Mutating a minibinder against SlmA

The target is the bacterial nucleoid occlusion factor SlmA: MSKDRKQIILQSLAKLLEERDATKITTAALASESGITEAALYRHFPSKRSIFLELFTFCDQTIFQKVGEIKKEKNIEPEEKVRLIFFFFAIFLEKNKGFARILSREALGPNEQNVIDAVNQFYERLELSIKQLLSSKKDSLKLTSGQSAHFITSIMEGIISRFIRNKFKEIPSNYIENYWVSILNNIIKS

The starting binder is: SVEELFREVRDLMRRLMEERGYSEEELRSLFSKYFRQVARAARDGDPEALERALRKLIPIMRIFL

Predicted complex (target, then binder):
């Protein structure tokens, strides 16, 4: 029951984030969207930023569980593992627009600094995962594995920014294959 | 057999769409490299290549269930 109520609150936050910035989401609006009182909301989450952090944490754990599963696969080349991570990430954002706004940090204000810090750590961990995968193929790279990972995560951040700027109308999965072809041509020696 | 492998791919597509909410277009994007390899092997009429392509595709699809 308590778990179900927290999930409803997180779904409500994700929905509101598709429509407006975090600074414009009140605890009253969130309680109303969740079908509960503000008092009930505070029983589950002590602050608005704790709700943001929990939504972030759920999405972060989901992504890195999948990254881990991809990394463990024995019969996939490292650059193909990176492609699967890149594509999964893009598809995950399409299905989780509220999370896309959190990862952009544009929806976050000074009262959500702990979430901003967690987002920065998310990108650092993602970049490290990609770097580690590419390190086994470093002789095949045009760049260092670190430079390659930085290039790829920079493009991932650009995709998020673009997705939000076009109000979620430009679906990443419609164009990321061409992006990947270009990425691969620029990081892998022929 | 190749028929069994195709049946498994069809079952995995259905499960990914029904259980994980992927659209067909998303799955085509995610697995496009492997679907192209399967299509090429089928056009070439090479049953060994077709089996190899399907056996590569299936574990990839399972990652995303």

All structures and outcomes here are computed predictions, and none has been tested by experiment.

Round 1. The binder takes E to Q at position 26, L to Y at 30 and I to V at 63. On the target, the old glutamate touches I91 and pairs with K95, the leucine packs against F87 and I91, and the isoleucine meets E73. The predicted hold is far looser than that of the starting design, which remains the incumbent. Glutamine only grazes the target, tyrosine leaves F87, and valine shifts to I70. The binder's R36 also loses its salt bridge to target E177, so the damage probably has several sources.

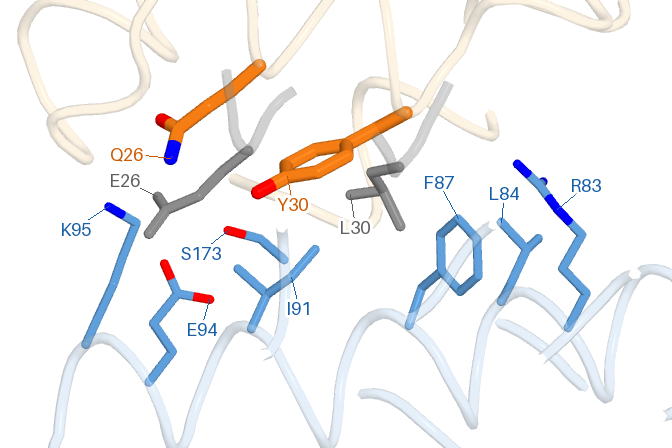
Positions 30 (L to Y) and 26 (E to Q) near target F87, I91 and K95, with old side chains gray, new ones orange and target residues blue. These views use one predicted model apiece and draw its polar contacts as dashes; some don't hold up in repeat predictions, and the text doesn't count them.

Round 2. Next come E to D at position 26, L to I at 30 and F to N at 64. The first two sites border the target's I91, while the phenylalanine lies against its K66, I70, L84 and F88. Predicted recognition is much poorer than the incumbent's. No reliable bound arrangement emerges, though a small polar amide seems a poor substitute for a ring in so greasy a site.

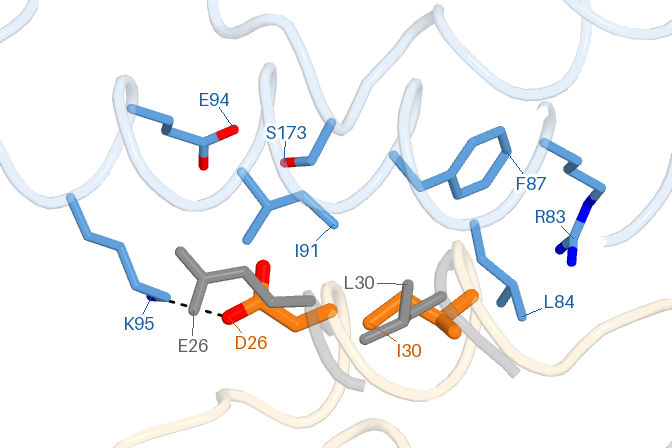
Positions 30 (L to I) and 26 (E to D), with target F87, I91 and K95.

Round 3. The mutations are Y to L at position 22, in a binder loop, and L to F at 30, in its second helix. Both old residues touch the target's I91. Together they are predicted to be highly detrimental to binding. Phenylalanine keeps the contacts at 30, but the new leucine hardly reaches I91, and the R36 salt bridge to target E177 goes. The larger ring may disturb how the helix sits.

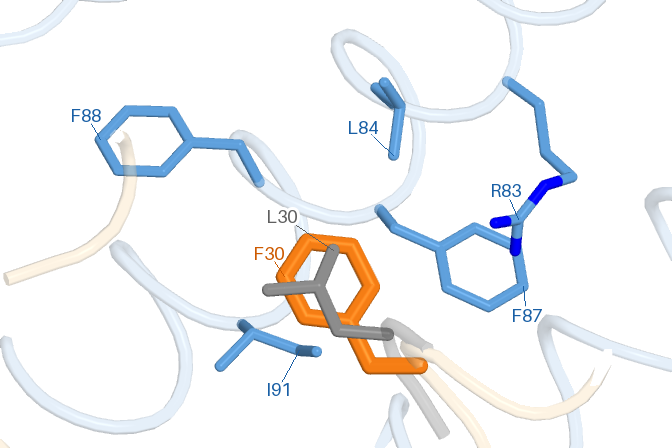
Position 30 (L to F), with target F87, F88 and I91.

Round 4. Y to L at position 22 is now paired with Y to F at 34. The first tyrosine rests on the target's I91, and the second packs against and hydrogen-bonds to its E80. This form is predicted to perform worse than the incumbent. Leucine moves to target K95, and the binder's L30 loses I91 too. Phenylalanine still touches E80 but has no hydroxyl to offer the carboxylate, a plausible part of the cost.

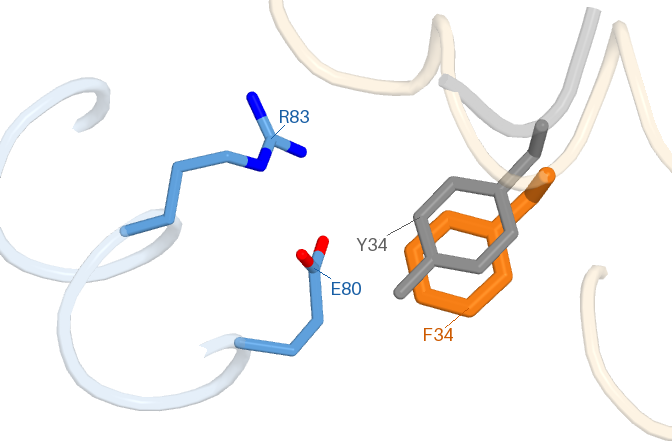
Position 34 (Y to F), with target E80 and R83.

Round 5. This round makes E to K at position 25, which has no lasting target contact, with L to A at 30 and F to Q at 64, which between them cover the target's F87, I91, L84 and F88. The computed verdict is a heavy loss. The binder finds no dependable placement, probably because two hydrophobic anchors go at once.

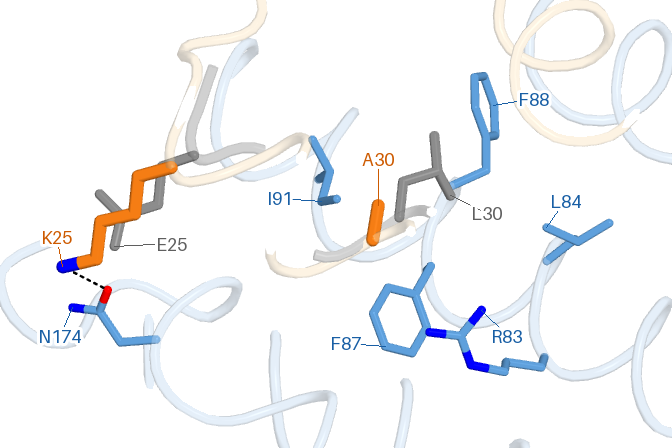
Positions 30 (L to A) and 25 (E to K), with target F87, I91 and N174.

Round 6. E to K at position 25 comes with I to V at 60, in the third helix. The glutamate has no regular partner, and the isoleucine packs against the target's I76 and L84. The predicted hold is tighter, and this design becomes the incumbent. Lysine hydrogen-bonds to target N174, while valine keeps both hydrophobic contacts. The added bond is the likelier explanation, but neither mutation is tried alone.

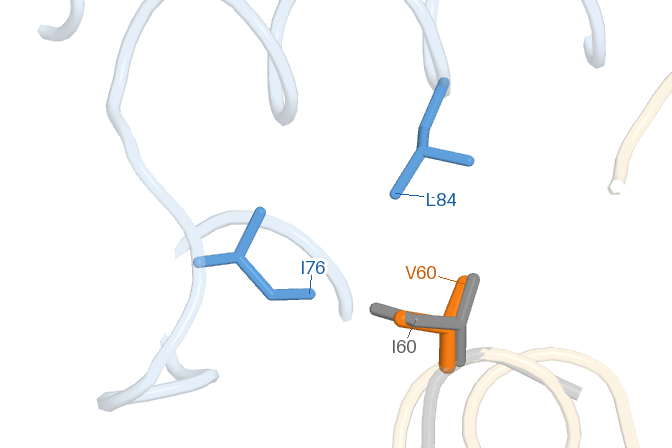
Position 60 (I to V), with target I76 and L84.

Round 7. The new incumbent takes Y to W at position 22 and L to T at 30, the residues covering the target's I91 and F87. Recognition is predicted to be poorer. Tryptophan spans target I91 and K95, but threonine keeps F87 without I91, and the R36 salt bridge to target E177 is lost. Threonine may be too small and polar for this patch.

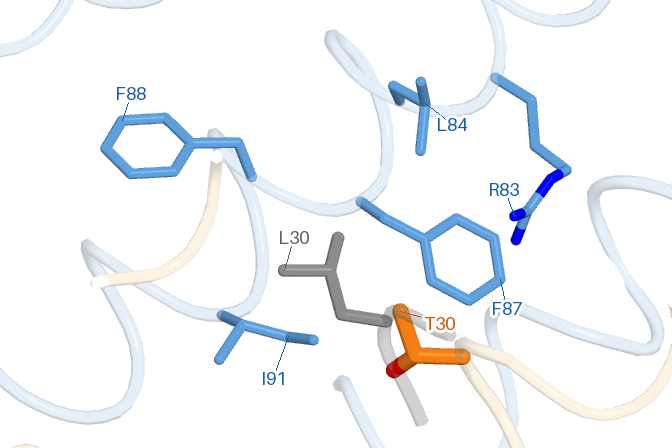
Position 30 (L to T), with target F87, F88 and I91.

Round 8. The mutations are E to Q at position 26, K to P at 33 and P to R at 59. The glutamate pairs with the target's K95 but sits near its like-charged E94, the lysine pairs with E80, and the proline only brushes E73. The combination is predicted to benefit binding and becomes the incumbent. Glutamine keeps I91 and hydrogen-bonds to E94, the new proline packs against R83, and arginine forms a salt bridge with E73. Relieving repulsion and adding a charge pair may outweigh the two salt bridges surrendered, although the credit cannot be divided. The same glutamine appeared in round 1, so its company evidently matters.

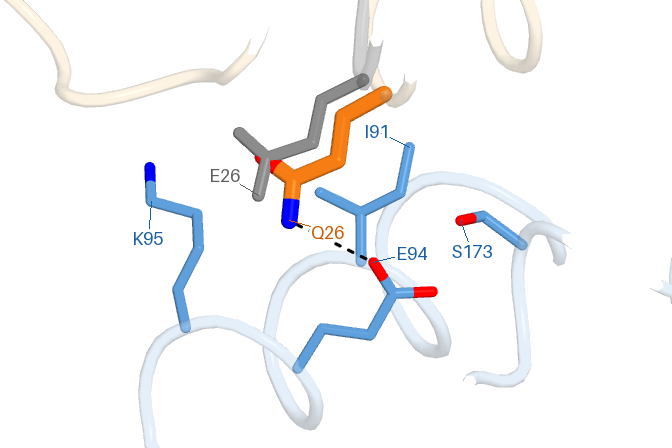
Position 26 (E to Q), with target I91, E94 and K95.

Round 9. Now come Y to V at position 22, L to E at 30 and L to S at 65. The old residues touch the target's I91, F87 and, faintly, K66, respectively. This form is predicted to perform far worse than the incumbent. Valine and serine make no lasting contact, the binder shifts, and its K25 loses target N174. Uncovering I91 while placing a carboxylate against F87 is probably costly.

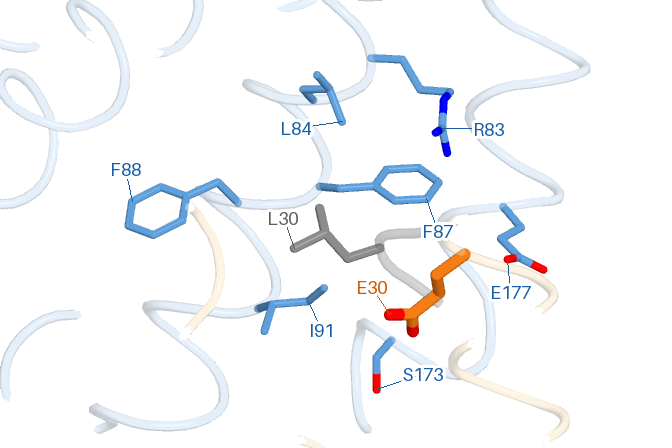
Position 30 (L to E), with target R83, F87 and I91.

Round 10. L to Y at position 30 accompanies R to K at 36. The leucine sits on the target's F87, and the arginine pairs with its E177. The prediction is a large loss. Tyrosine actually touches more of the target, including L84, F88 and I91, and adds hydrogen bonds to its backbone, while lysine scarcely reaches E177. Arginine's reach may matter, or the ring may crowd the site. Extra contacts need not mean a better fit.

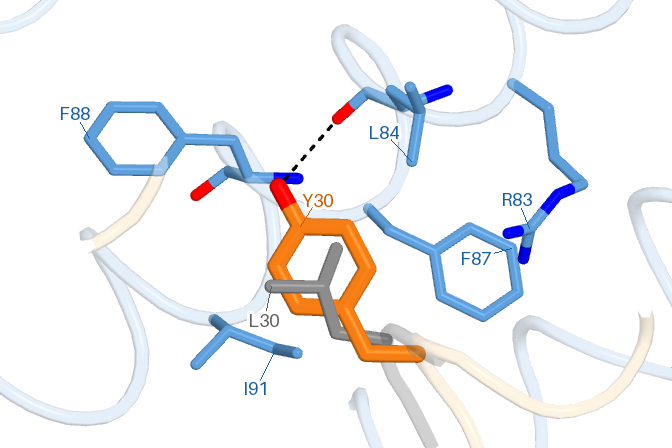
Position 30 (L to Y), with target L84, F87, F88 and I91.

Round 11. The binder takes G to Y at position 21, R to M at 36 and F to Y at 64. Glycine grazes the target's K95, arginine pairs with E177, and phenylalanine covers K66, I70, L84 and F88. The modelled hold is looser than the incumbent's. Tyrosine adds little at 21, and at 64 it trades I70 for a hydrogen bond to the L84 backbone. Methionine cannot pair with E177, and the binder's S32 lets go of it too, a likely contributor.

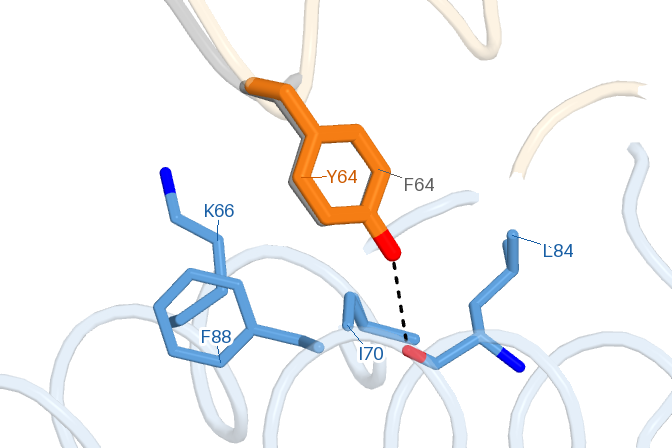
Position 64 (F to Y), with target K66, I70, L84 and F88.

Round 12. Here the mutations are P to Q at position 33 and Y to F at 34, which touch the target's R83 and E80, respectively. Predicted recognition falls below the incumbent's. Both new residues pack more widely, glutamine adding E80 and phenylalanine adding I76 and L84, but the hydrogen bond to E80 disappears. With round 4, this suggests that the hydroxyl matters, though it is never removed alone.

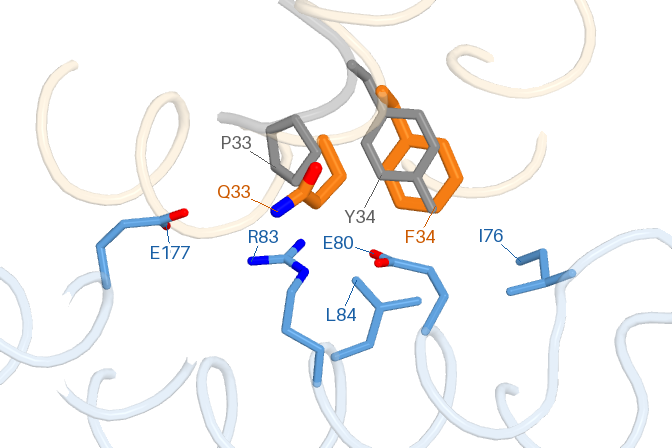
Positions 34 (Y to F) and 33 (P to Q), with target I76, E80, R83 and L84.

Round 13. Q to K at position 26 joins L to E at 30. The glutamine contacts the target's I91 and E94, and the leucine its F87. The pair is predicted to be strongly detrimental to binding. Lysine forms a salt bridge with E94 but leaves I91, and glutamate lies against F87 and I91. As in round 9, burying a charge on this nonpolar surface is the likely penalty.

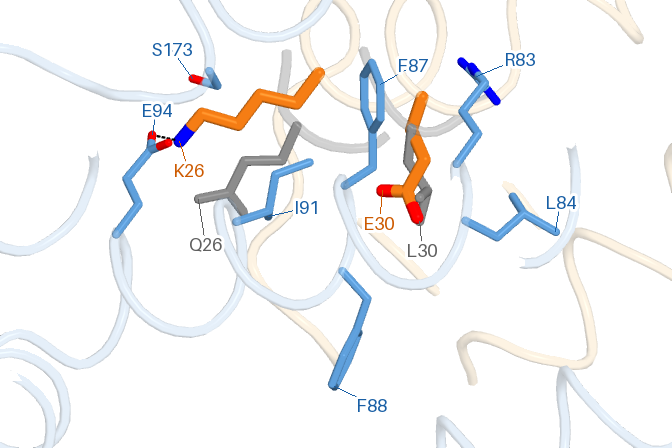
Positions 30 (L to E) and 26 (Q to K), with target F87, I91 and E94.

Round 14. The third helix takes R to L at position 59 and I to Y at 63. Arginine pairs with the target's E73, and isoleucine packs against E69, I70 and E73. This form is expected to perform much worse than the incumbent. Leucine merely touches E73, and although tyrosine hydrogen-bonds to it, both this ring and the binder's F64 lose I70. Giving up the salt bridge and that packing together probably explains the drop.

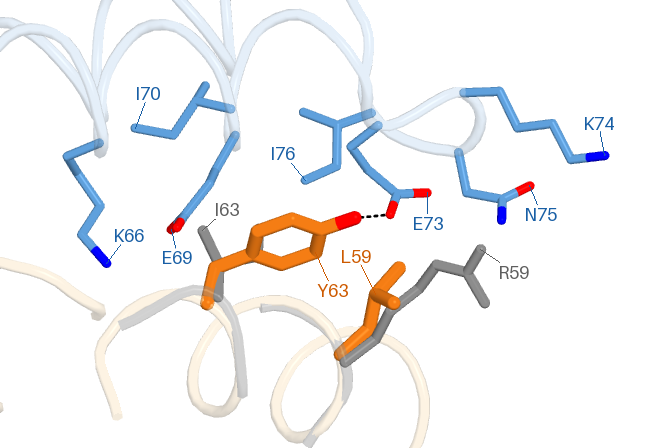
Positions 63 (I to Y) and 59 (R to L), with target E69, I70 and E73.

Round 15. The mutations are Y to F at position 22, L to I at 30 and F to A at 64. The old residues cover the target's I91, its F87, and the site around I70, L84 and F88, respectively. The computed verdict is a loss. Phenylalanine keeps I91, isoleucine moves to F88 and I91, and alanine retains only F88, probably leaving the site underfilled. The binder still docks, hinting that a polar residue at 64, as in rounds 2 and 5, is more disruptive than a small one.

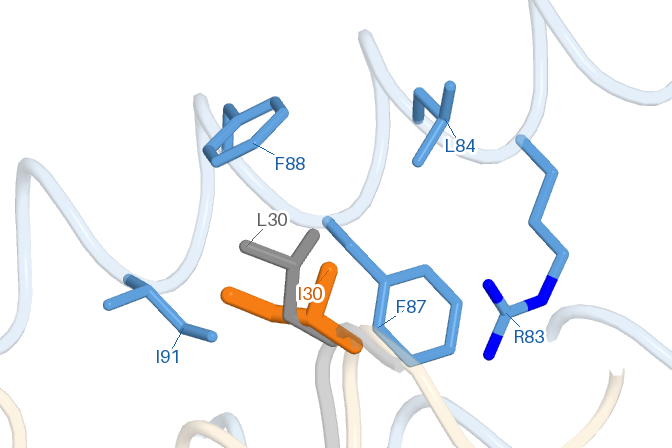
Position 30 (L to I), with target F87, F88 and I91.

Round 16. I to L at position 63 comes with F to M at 64. The old pair packs against the target's K66, E69, I70, E73, L84 and F88. The predicted hold is about as it was, and the incumbent stays. Both replacements reproduce the old contacts, suggesting that position 64 needs hydrophobic bulk more than an aromatic ring.

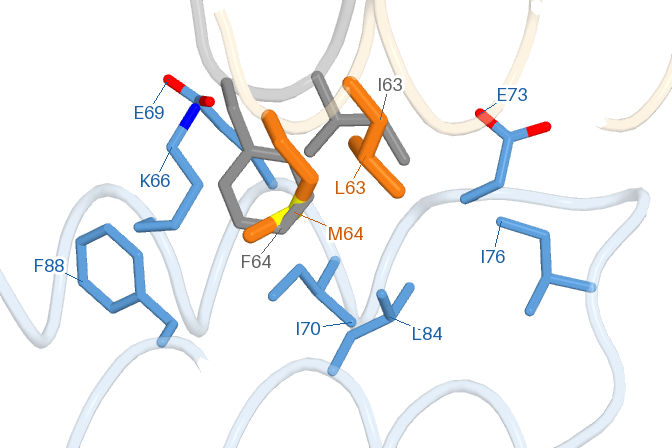
Positions 63 (I to L) and 64 (F to M), with target K66, I70, L84 and F88.

The best design is that of round 8, carrying K25, Q26, P33, R59 and V60, and it is confidently modelled and predicted to bind far better than the start: SVEELFREVRDLMRRLMEERGYSEKQLRSLFSPYFRQVARAARDGDPEALERALRKLIRVMRIFL

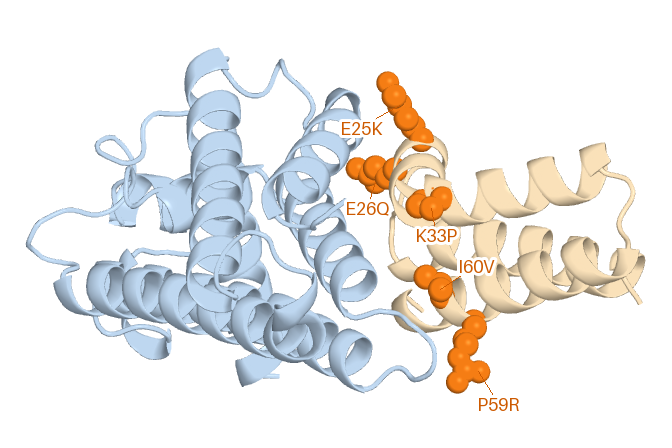
The final complex, with the target pale blue, the binder pale orange and side chains that differ from the start as orange spheres.

Against SlmA, the predictions favor a hydrophobic center with well-matched polar partners around it. The center has binder L30 on target F87, Y22 on I91, V60 on L84, and I63 and F64 around I70, with F64 also reaching L84 and F88. Leucine at 63 with methionine at 64 serves about equally well. Every round that replaces L30 fares worse, although other mutations always come with it.

Around that center, the predictions favor binder R36 and S32 at target E177, the Y34 hydroxyl at E80, R59 at E73, K25 at N174 and a neutral Q26 beside E94, with P33 resting on R83. They argue against charge or a ring at 30, small or polar residues at 64, aliphatic residues at 22, and trading established salt bridges or hydrogen bonds for extra packing alone.